Student: The target is a ClpX-type ZB domain-containing protein from Planctomycetota: MAPMQRNENGQVVISCDFCGTDWDQVRPMIEGHRGSVICLDCVKQAIADESAPPSQYSCTMCIRDQLPTKLKQWEPSPRPPAANPTAIICHDCLQQASQAFHRDNDVPWSKPQ

The starting binder is an antibody Fv: VH: EVQLQESGPSLVKPSQTLSLTCSVTGDSKNLDGLSWIRKFPGNKLEYMGYIFPEDLASYHPSLKSRISITRDTSKNQHYLQLSSVTTEDTATYYCANLSKGYWGEGTLVTVSA VL: DIVLTQSPATLSVTPGDSVSLSCRASQSIDNYLHWYQQKSHESPRLLIKYASQSMSGIPSRFSGSGSGTDFTLSINSVETEDFGMYFCQQSKSNPLTFGGGTKLEIK

Predicted structure:
């Protein structure tokens, strides 16, 4: 079970790994491996704040570990209390999520040029 | 483009289990979940539940004891089962992706002796 | 459960009129309110997400407004193809719920 999937009153609730916001079945979100989820607002923040990691890390979305430190990554700062406490997205996954939202005609957002 | 199509018996006897299939065709790579909704005579819409891609389902509390939503990803099919039906379960049943606004054509199921 | 109350239940108009359809929530749902159109023998069609975000391909005469508990769908210069049922739907709280609908019909 993914860390941001929980049982509330006998119902499964899915939340963004990076901000902890519950998925309402209508807001756009991107699914990664092991049920990981990133929402559009977090993709926007990540594009703006992506930076080189201080050390090797594991990506929440693709579950690869020991990713190279010369490529950018993002984690929320400050990390919301409801978010996955270890959520980090690698550059490759961020690019893929960003492109998925950009191509969606019903998402009112375009990838920065 | 994604297309959704409901199928199954149009007549079910009281106390039996209503079983419906939703077939998903087209580019489903961005489909983030599927909901079942029904419309009663008199135009009342009722959300029944959804299934997330990790096969986790959430249900309307009033249906929780008799509903099951599942899927078979190899067939691109989703399934609704509603047990112990009564004439009050007579409705048009839809599968839908609420985030993109894709709804199937709907299938009328009549519960009658 | 969050109750959505739509008014009026029926709205009779002449093509060319401009109209407003009301949806009121029993508690605040922020902007988590969506509008659908359903014509006879058709599936619901999503018009507006999150109170005011028009879906691709929806005519510009449709617009949504409101937040909290009071929401409005506006149709400027109703066309003959606009007649049918209109539903609001909230996604703030489980279970998701729909309003009872407003029937837009020709006068």
């Amino acid at each position: 079970m993914a860390p941001m999937q929980r049982n509330e009153n006998g119902q499964v609730v899915i939340s963004c790994d990076f901000c902890g916001t519950d998925w309402d079945q209508v807001r756009p979100m991107i699914e990664g491996h092991r049920g990981s989820v990133i929402c559009l607002d977090c993709v926007k923040q990540a594009i703006a704040d992506e930076s080189a990691p201080p050390s090797q890390y594991s990506c929440t979305m693709c579950i690869r570990d020991q990713l190279p430190t010369k490529l950018k990554q993002w984690e929320p700062s400050p990390r919301p209390p409801a978010a996955n406490p270890t959520a980090i997205i690698c550059h490759d996954c961020l690019q893929q999520a960003s492109q998925a939202f950009h191509r969606d005609n019903d998402v009112p957002w375009s990838k920065p040029q | 483009e994604v297309q959704l199509q409901e199928s199954g018996p149009s007549l079910v006897k009281p106390s039996q289990t209503l079983s419906l299939t939703c077939s998903v065709t087209g580019d489903s790579k961005n489909l983030d979940g599927l909901s079942w909704i029904r419309k009663f005579p008199g135009n009342k819409l009722e959300y029944m539940g959804y299934i997330f891609p990790e096969d986790l389902a959430s249900y309307h509390p009033s249906l929780k004891s008799r509903i099951s939503i599942t899927r078979d990803t190899s067939k691109n099919q989703h399934y609704l089962q509603l047990s112990s039906v009564t004439t009050e379960d007579t409705a048009t049943y839809y599968c839908a992706n609420l985030s993109k606004g894709y709804w199937g054509e709907g299938t009328l199921v009549t519960v009658s002796a | 459960d969050i109750v959505l109350t739509q008014s009026p239940a029926t709205l009779s108009v002449t093509p060319g009129d401009s109209v407003s359809l009301s949806c009121r929530a029993s508690q605040s749902i922020d902007n988590y309110l969506h509008w659908y159109q359903q014509k006879s023998h058709e599936s619901p069609r999503l018009l507006i997400k999150y109170a005011s975000q028009s879906m691709s391909g929806i005519p510009s005469r449709f617009s949504g407004s409101g937040s909290g508990t009071d929401f409005t769908l506006s149709i400027n210069s109703v066309e003959t193809e606009d007649f049918g049922m209109y539903f609001c739907q909230q996604s703030k709280s489980n279970p998701l719920t729909f309003g009872g609908g407003t029937k837009l019909e020709i006068k």

Where do they meet?

Tutor: The heavy chain faces target V12, I14, W23 and Q25, while the light chain covers D24, V26, R27, N105 and D106. Numbering is sequential along each chain, without an antibody scheme. All structures and binding effects here are computed predictions, not measurements.

Student: Heavy Y50 hydrogen-bonds to target V12's backbone and rests against W23 and Q25; light S91 hydrogen-bonds to target D24. With Y to E at heavy position 50 and S to I at light position 91, does the mutant bind more tightly than the baseline, our best design so far?

Tutor: No, it is predicted to bind far less tightly, with no reliable pose. Replacing a ring with a charge could hurt, as could crowding D24 with a greasy branch.

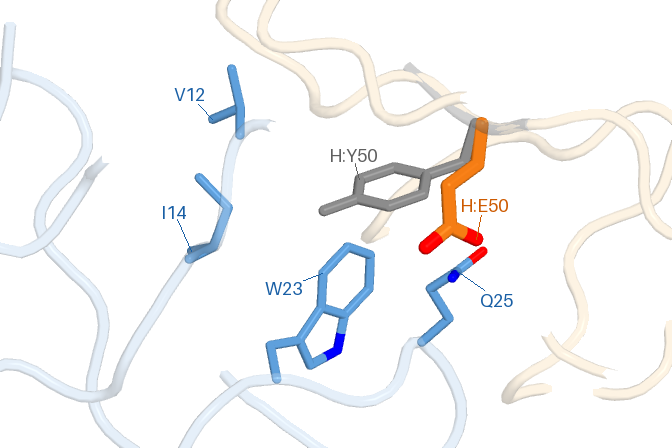
Y to E at heavy position 50 near target V12, W23 and Q25, with the old side chain gray, the new orange and the target blue. In every panel, a dashed line is a polar contact in that particular model; the text goes by what most predictions agree on, which may be fewer bonds.

Student: Would you expect Y to H at heavy position 50, beside those same residues, to loosen the hold?

Tutor: No, the predicted hold is about unchanged, so the baseline stays. Histidine gives up V12 and W23 but hydrogen-bonds to Q25, perhaps an even trade.

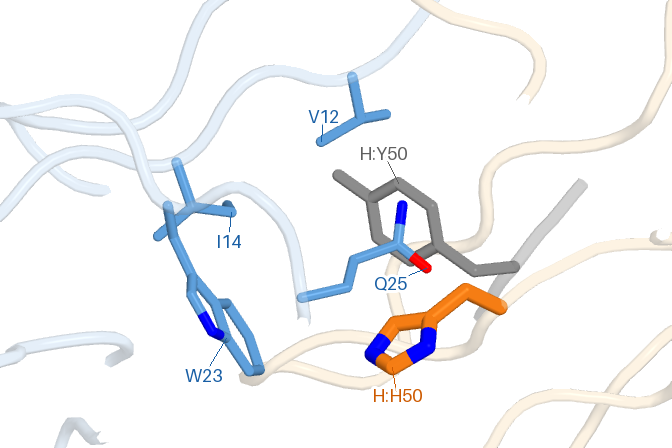
Y to H at heavy position 50, with target V12, W23 and Q25.

Student: Heavy Y59 bonds through its backbone to target Q11. Does Y to R at heavy position 59, with Y to K at heavy position 50, weaken or strengthen binding?

Tutor: It sharply weakens predicted binding, leaving the placement uncertain. Position 50 may prefer a ring to either charge, though the arginine could share the blame.

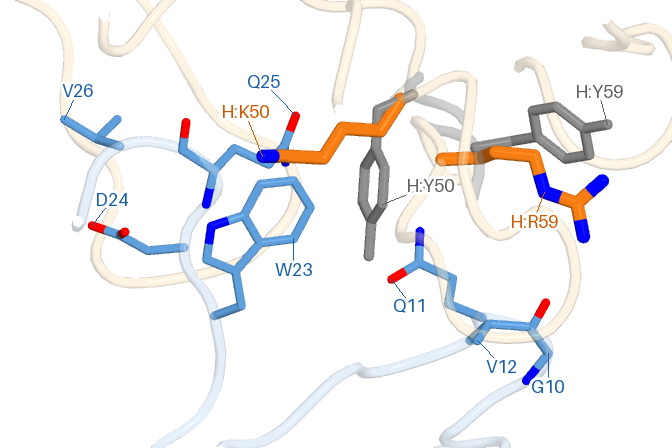
Y to K at heavy position 50 and Y to R at heavy position 59, with target Q11, V12 and Q25.

Student: Light Y50 lies against target V26 and R27, hydrogen-bonding to D24 and R27's backbone. Could Y to F at light position 50 give a tighter hold?

Tutor: No, the modelled hold is far looser, with no dependable pose. Phenylalanine lacks the hydroxyl for those bonds, which may matter in this particular background.

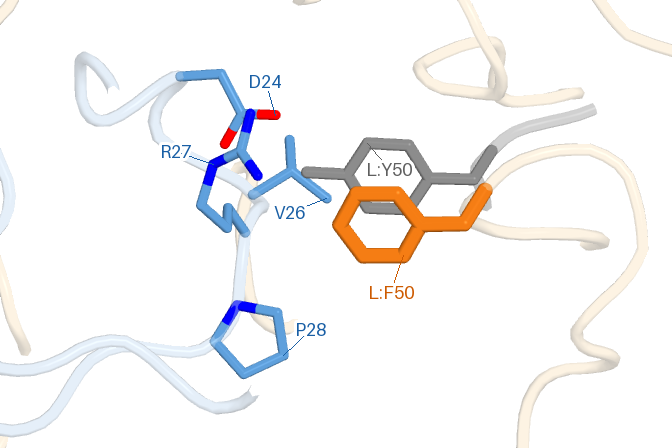
Y to F at light position 50, with target D24, V26 and R27.

Student: Heavy F52 touches target I14 and W23, and light H34 touches target V26. Do F to R at heavy position 52 and H to I at light position 34 make binding tighter?

Tutor: No, much less tight by prediction, and no clear arrangement emerges. Arginine probably suits that hydrophobic patch poorly, but the edits aren't separated.

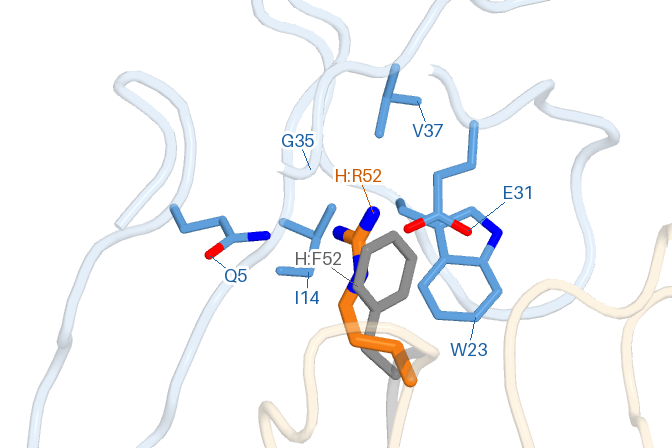
F to R at heavy position 52, with target I14 and W23.

Student: Light M55 sits against target D106. Would M to R at light position 55, with F to Y at heavy position 52, loosen the hold?

Tutor: No, the computed hold is about the same, and neither edit is kept. Tyrosine preserves the I14 and W23 contacts, and arginine forms a salt bridge with D106. Light S56 loses its bond to target N105, possibly offsetting that gain.

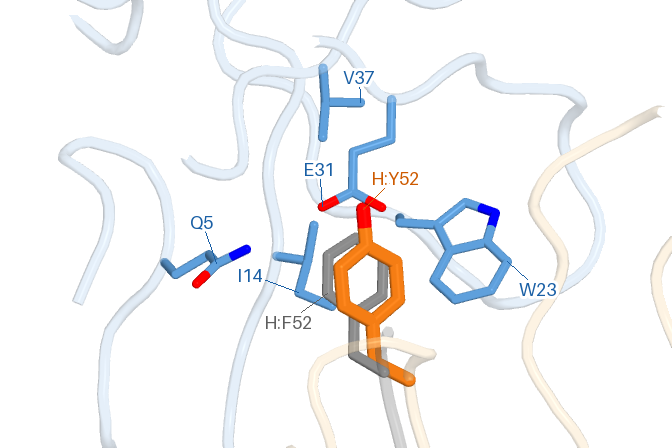
F to Y at heavy position 52, with target I14 and W23.

Student: Does S to Q at light position 91, the serine bonded to target D24, weaken or strengthen binding?

Tutor: Predicted binding weakens greatly, with no trustworthy pose. Glutamine can still donate hydrogen bonds, so its extra length is the likelier problem.

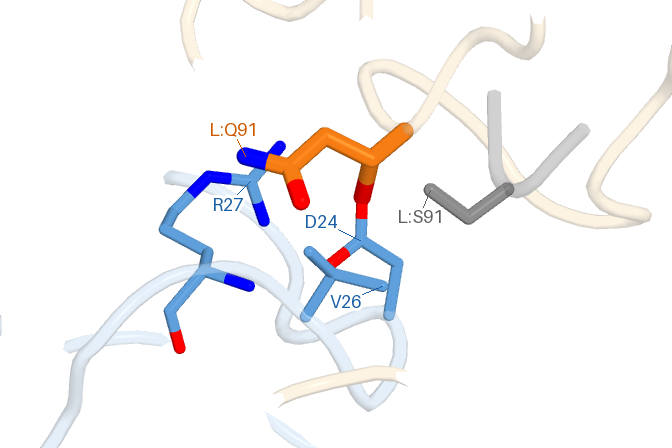
S to Q at light position 91, with target D24, V26 and R27.

Student: Heavy P53 touches target E31. Could P to A at heavy position 53 give a tighter hold?

Tutor: Yes, a tighter predicted hold, and this becomes the baseline. Alanine still touches E31, heavy S58 now meets target V12, and heavy E54 no longer sits near the like-charged E31. Removing proline may let the loop escape that repulsion.

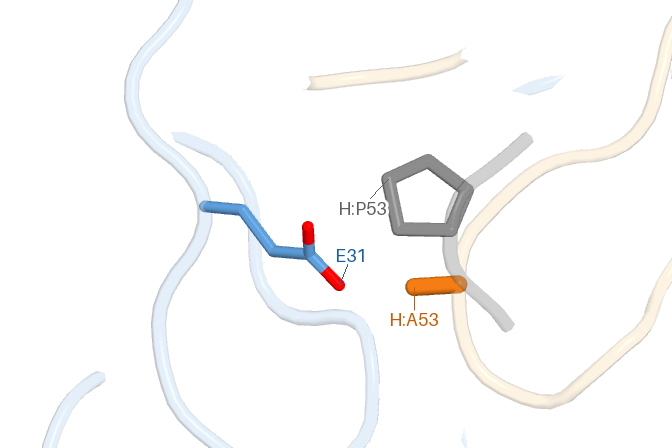
P to A at heavy position 53, with target E31.

Student: Heavy A53 borders target E31, and light L96 rests on target Q25. With A to E at heavy position 53 and L to N at light position 96, is binding tighter?

Tutor: No, it is expected to be far less tight, and the pose is unresolved. Glutamate may repel E31, while asparagine may cover Q25 less well.

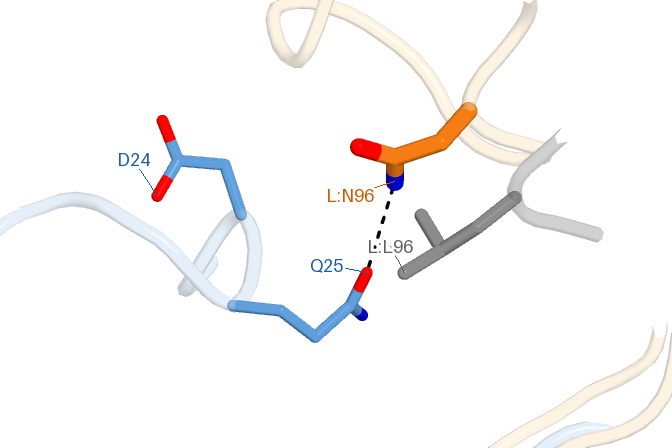
L to N at light position 96, with target D24 and Q25.

Student: Heavy Y50 now contacts target I14, Q25 and V12's backbone; light Y50 still bonds to D24 and R27. Would Y to F at position 50 of both chains loosen the hold?

Tutor: No, it tightens the modelled hold, and both edits enter the baseline. The rings keep their packing without the hydroxyl bonds, and heavy S99 gains a hydrogen bond to target V26's backbone. The light edit fared badly alone, so its effect apparently depends on its surroundings; the contacts don't explain how.

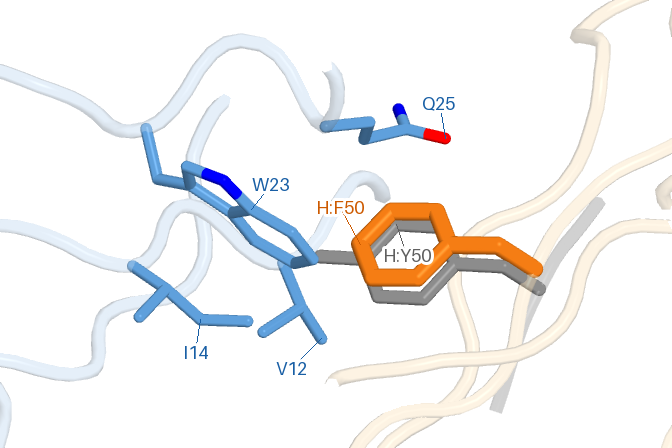
Y to F at heavy position 50, with target V12, I14 and Q25.

Student: Heavy D32 touches target W23, and light N94 touches target Q11. Do D to G at heavy position 32 and N to L at light position 94 weaken or strengthen binding?

Tutor: They greatly strengthen predicted binding, and both are carried forward. Leucine stays against Q11, which heavy P61 now meets too. Glycine only grazes target E31, while heavy F52 reaches G35 and light S91 reaches V26. Removing an acid near W23 or adding hydrophobic surface at Q11 could help, but neither is isolated.

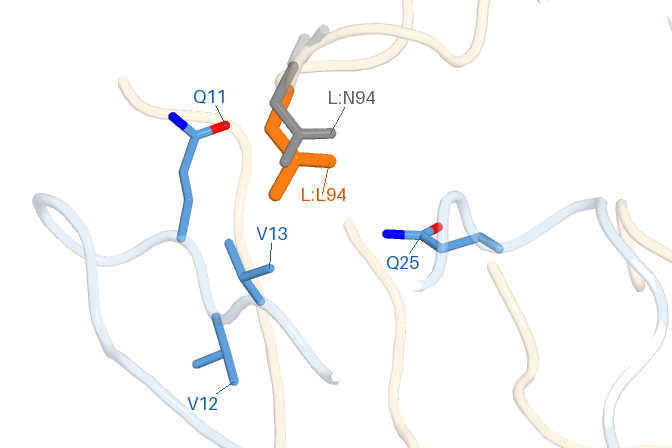
N to L at light position 94, with target Q11, V12 and V13.

Student: Heavy E54 and S58 now hydrogen-bond to the backbones of target R34 and V12, respectively. Could E to H at heavy position 54 and S to G at heavy position 58 tighten the hold?

Tutor: No, the computed hold is looser. Histidine merely brushes R34 and G35, and glycine hardly reaches V12. The lost bonds probably outweigh new ones to target G10 and Q11.

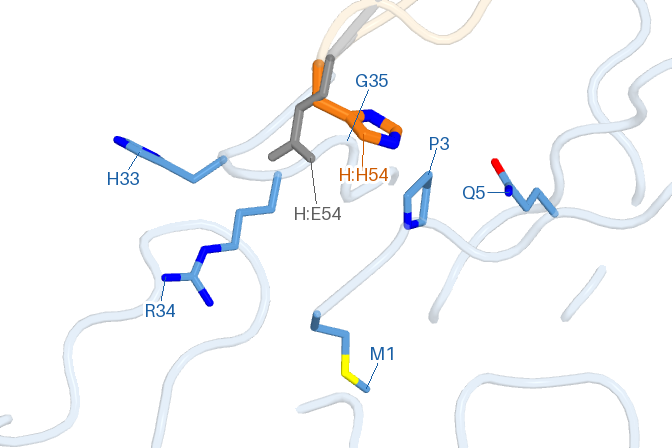
E to H at heavy position 54, with target R34 and G35.

Student: Heavy F52 now nestles among target I14, W23, M29, E31, G35 and V37; light S56 bonds to target N105 and D106. Do F to R at heavy position 52 and S to D at light position 56 bind the target more tightly?

Tutor: No, far less tightly in the prediction, with no settled pose. Arginine would enter a largely hydrophobic pocket and aspartate would face D106, so either could be responsible.

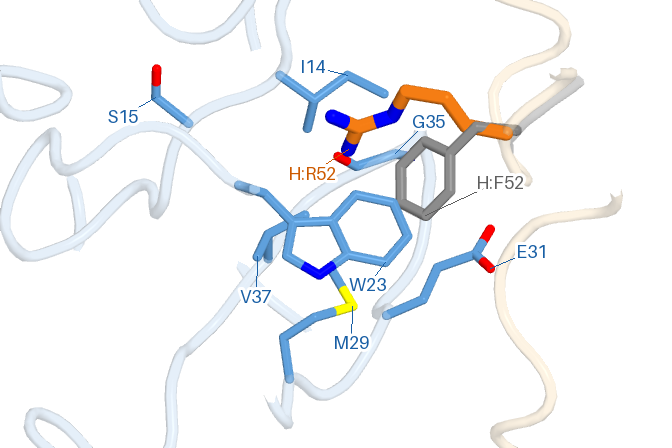
F to R at heavy position 52, with target I14, W23, M29 and V37.

Student: Heavy S35 just skims target Q25, and light S91 contacts D24 and V26. Would S to H at both heavy position 35 and light position 91 loosen the hold?

Tutor: Yes, the predicted hold loosens drastically, with no credible placement. Either ring may be too bulky for a serine's space.

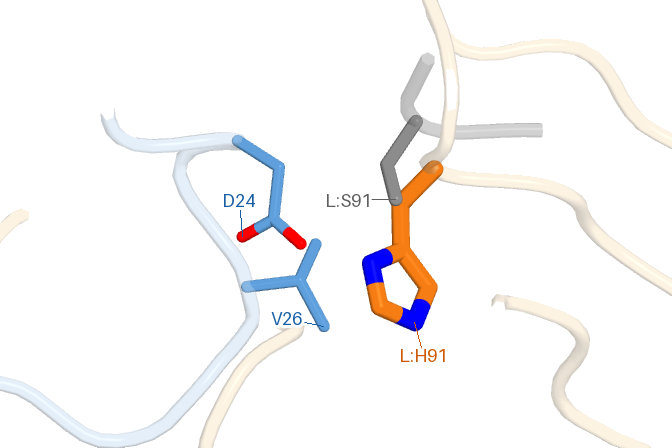
S to H at light position 91, with target D24 and V26.

Student: Heavy L98 scarcely meets target Q25 and V26, while heavy E54 holds R34. Do L to F at heavy position 98 and E to T at heavy position 54 weaken or strengthen binding?

Tutor: Modelled binding weakens greatly. Phenylalanine settles against Q25 and threonine bonds to target Q5, but the R34 contact goes, as do light K49's bond and light S91's contact with V26. Those losses plausibly dominate.

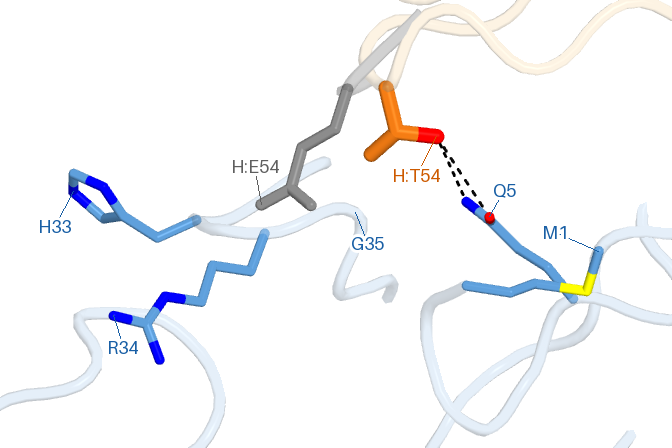
E to T at heavy position 54, with target Q5 and R34.

Student: Heavy S99 bonds to the backbones of target Q25 and V26; light F50 covers D24, V26 and R27. Could S to R at heavy position 99 and F to Y at light position 50 give a tighter hold?

Tutor: No, a looser hold is predicted. Arginine makes a salt bridge with target D104 and tyrosine regains its hydrogen bonds, yet serine's bond to V26 disappears. That loss may matter, though the contacts don't fully explain the result.

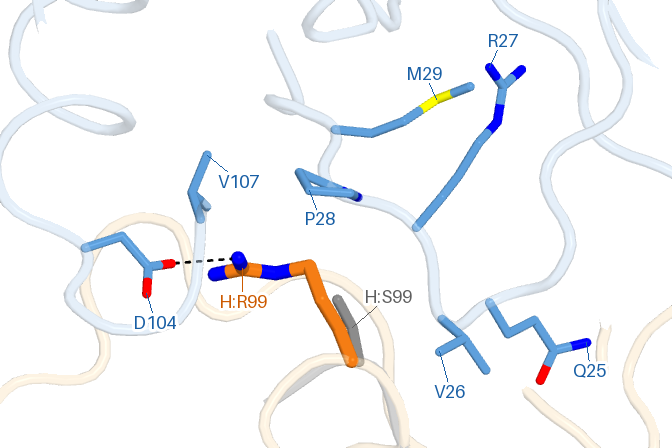
S to R at heavy position 99, with target Q25, V26 and D104.

Student: With S to Y at light position 91, against target D24 and V26, does the mutant bind more tightly?

Tutor: No, it is predicted to bind far less tightly, without a convincing pose. Every larger residue tried here accompanies a steep drop, suggesting limited room.

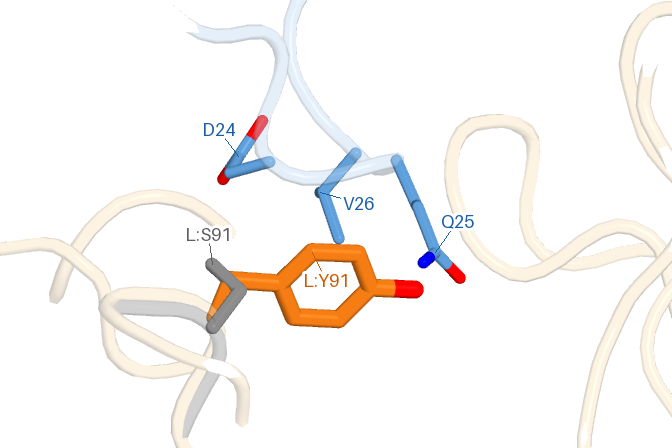
S to Y at light position 91, with target D24, Q25 and V26.

Student: Which design comes out best?

Tutor: The baseline with heavy G32, F50 and A53 and light F50 and L94, predicted to bind far better than the start, in a confidently modelled pose: VH: EVQLQESGPSLVKPSQTLSLTCSVTGDSKNLGGLSWIRKFPGNKLEYMGFIFAEDLASYHPSLKSRISITRDTSKNQHYLQLSSVTTEDTATYYCANLSKGYWGEGTLVTVSA VL: DIVLTQSPATLSVTPGDSVSLSCRASQSIDNYLHWYQQKSHESPRLLIKFASQSMSGIPSRFSGSGSGTDFTLSINSVETEDFGMYFCQQSKSLPLTFGGGTKLEIK

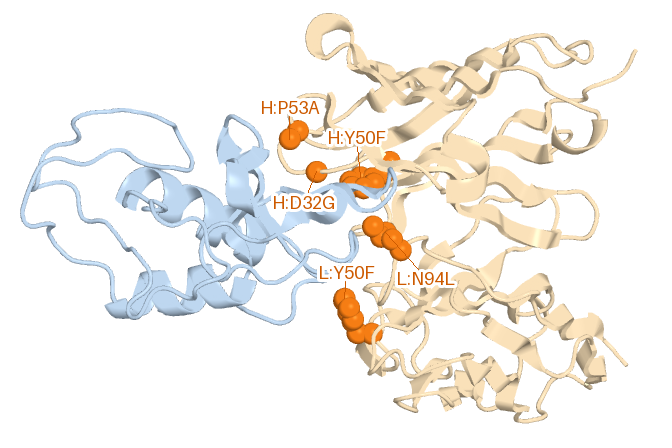
The final complex, with the target pale blue, the binder pale orange and the changed side chains as orange spheres.

Student: What does this target want from a binder?

Tutor: The predictions favor rings at heavy 52, against target I14, W23, M29 and V37, and at position 50 of both chains, over W23 through R27. They favor small serines at light 91 for target D24 and at heavy 99 for V26's backbone, with alanine at heavy 53. Heavy G32 and light L94 are supported as a pair. Around these, the best design keeps hydrogen bonds from heavy E54 and S58 and light K49 and S56, plus heavy K100's salt bridge to target D104.

They argue against bulk at light 91 and, less certainly because those edits came in pairs, against charges at heavy 50 and 52 or acids facing target E31 and D106. An added salt bridge does not guarantee a predicted gain, and the phenylalanine at light 50 is favored only alongside the heavy-chain edits.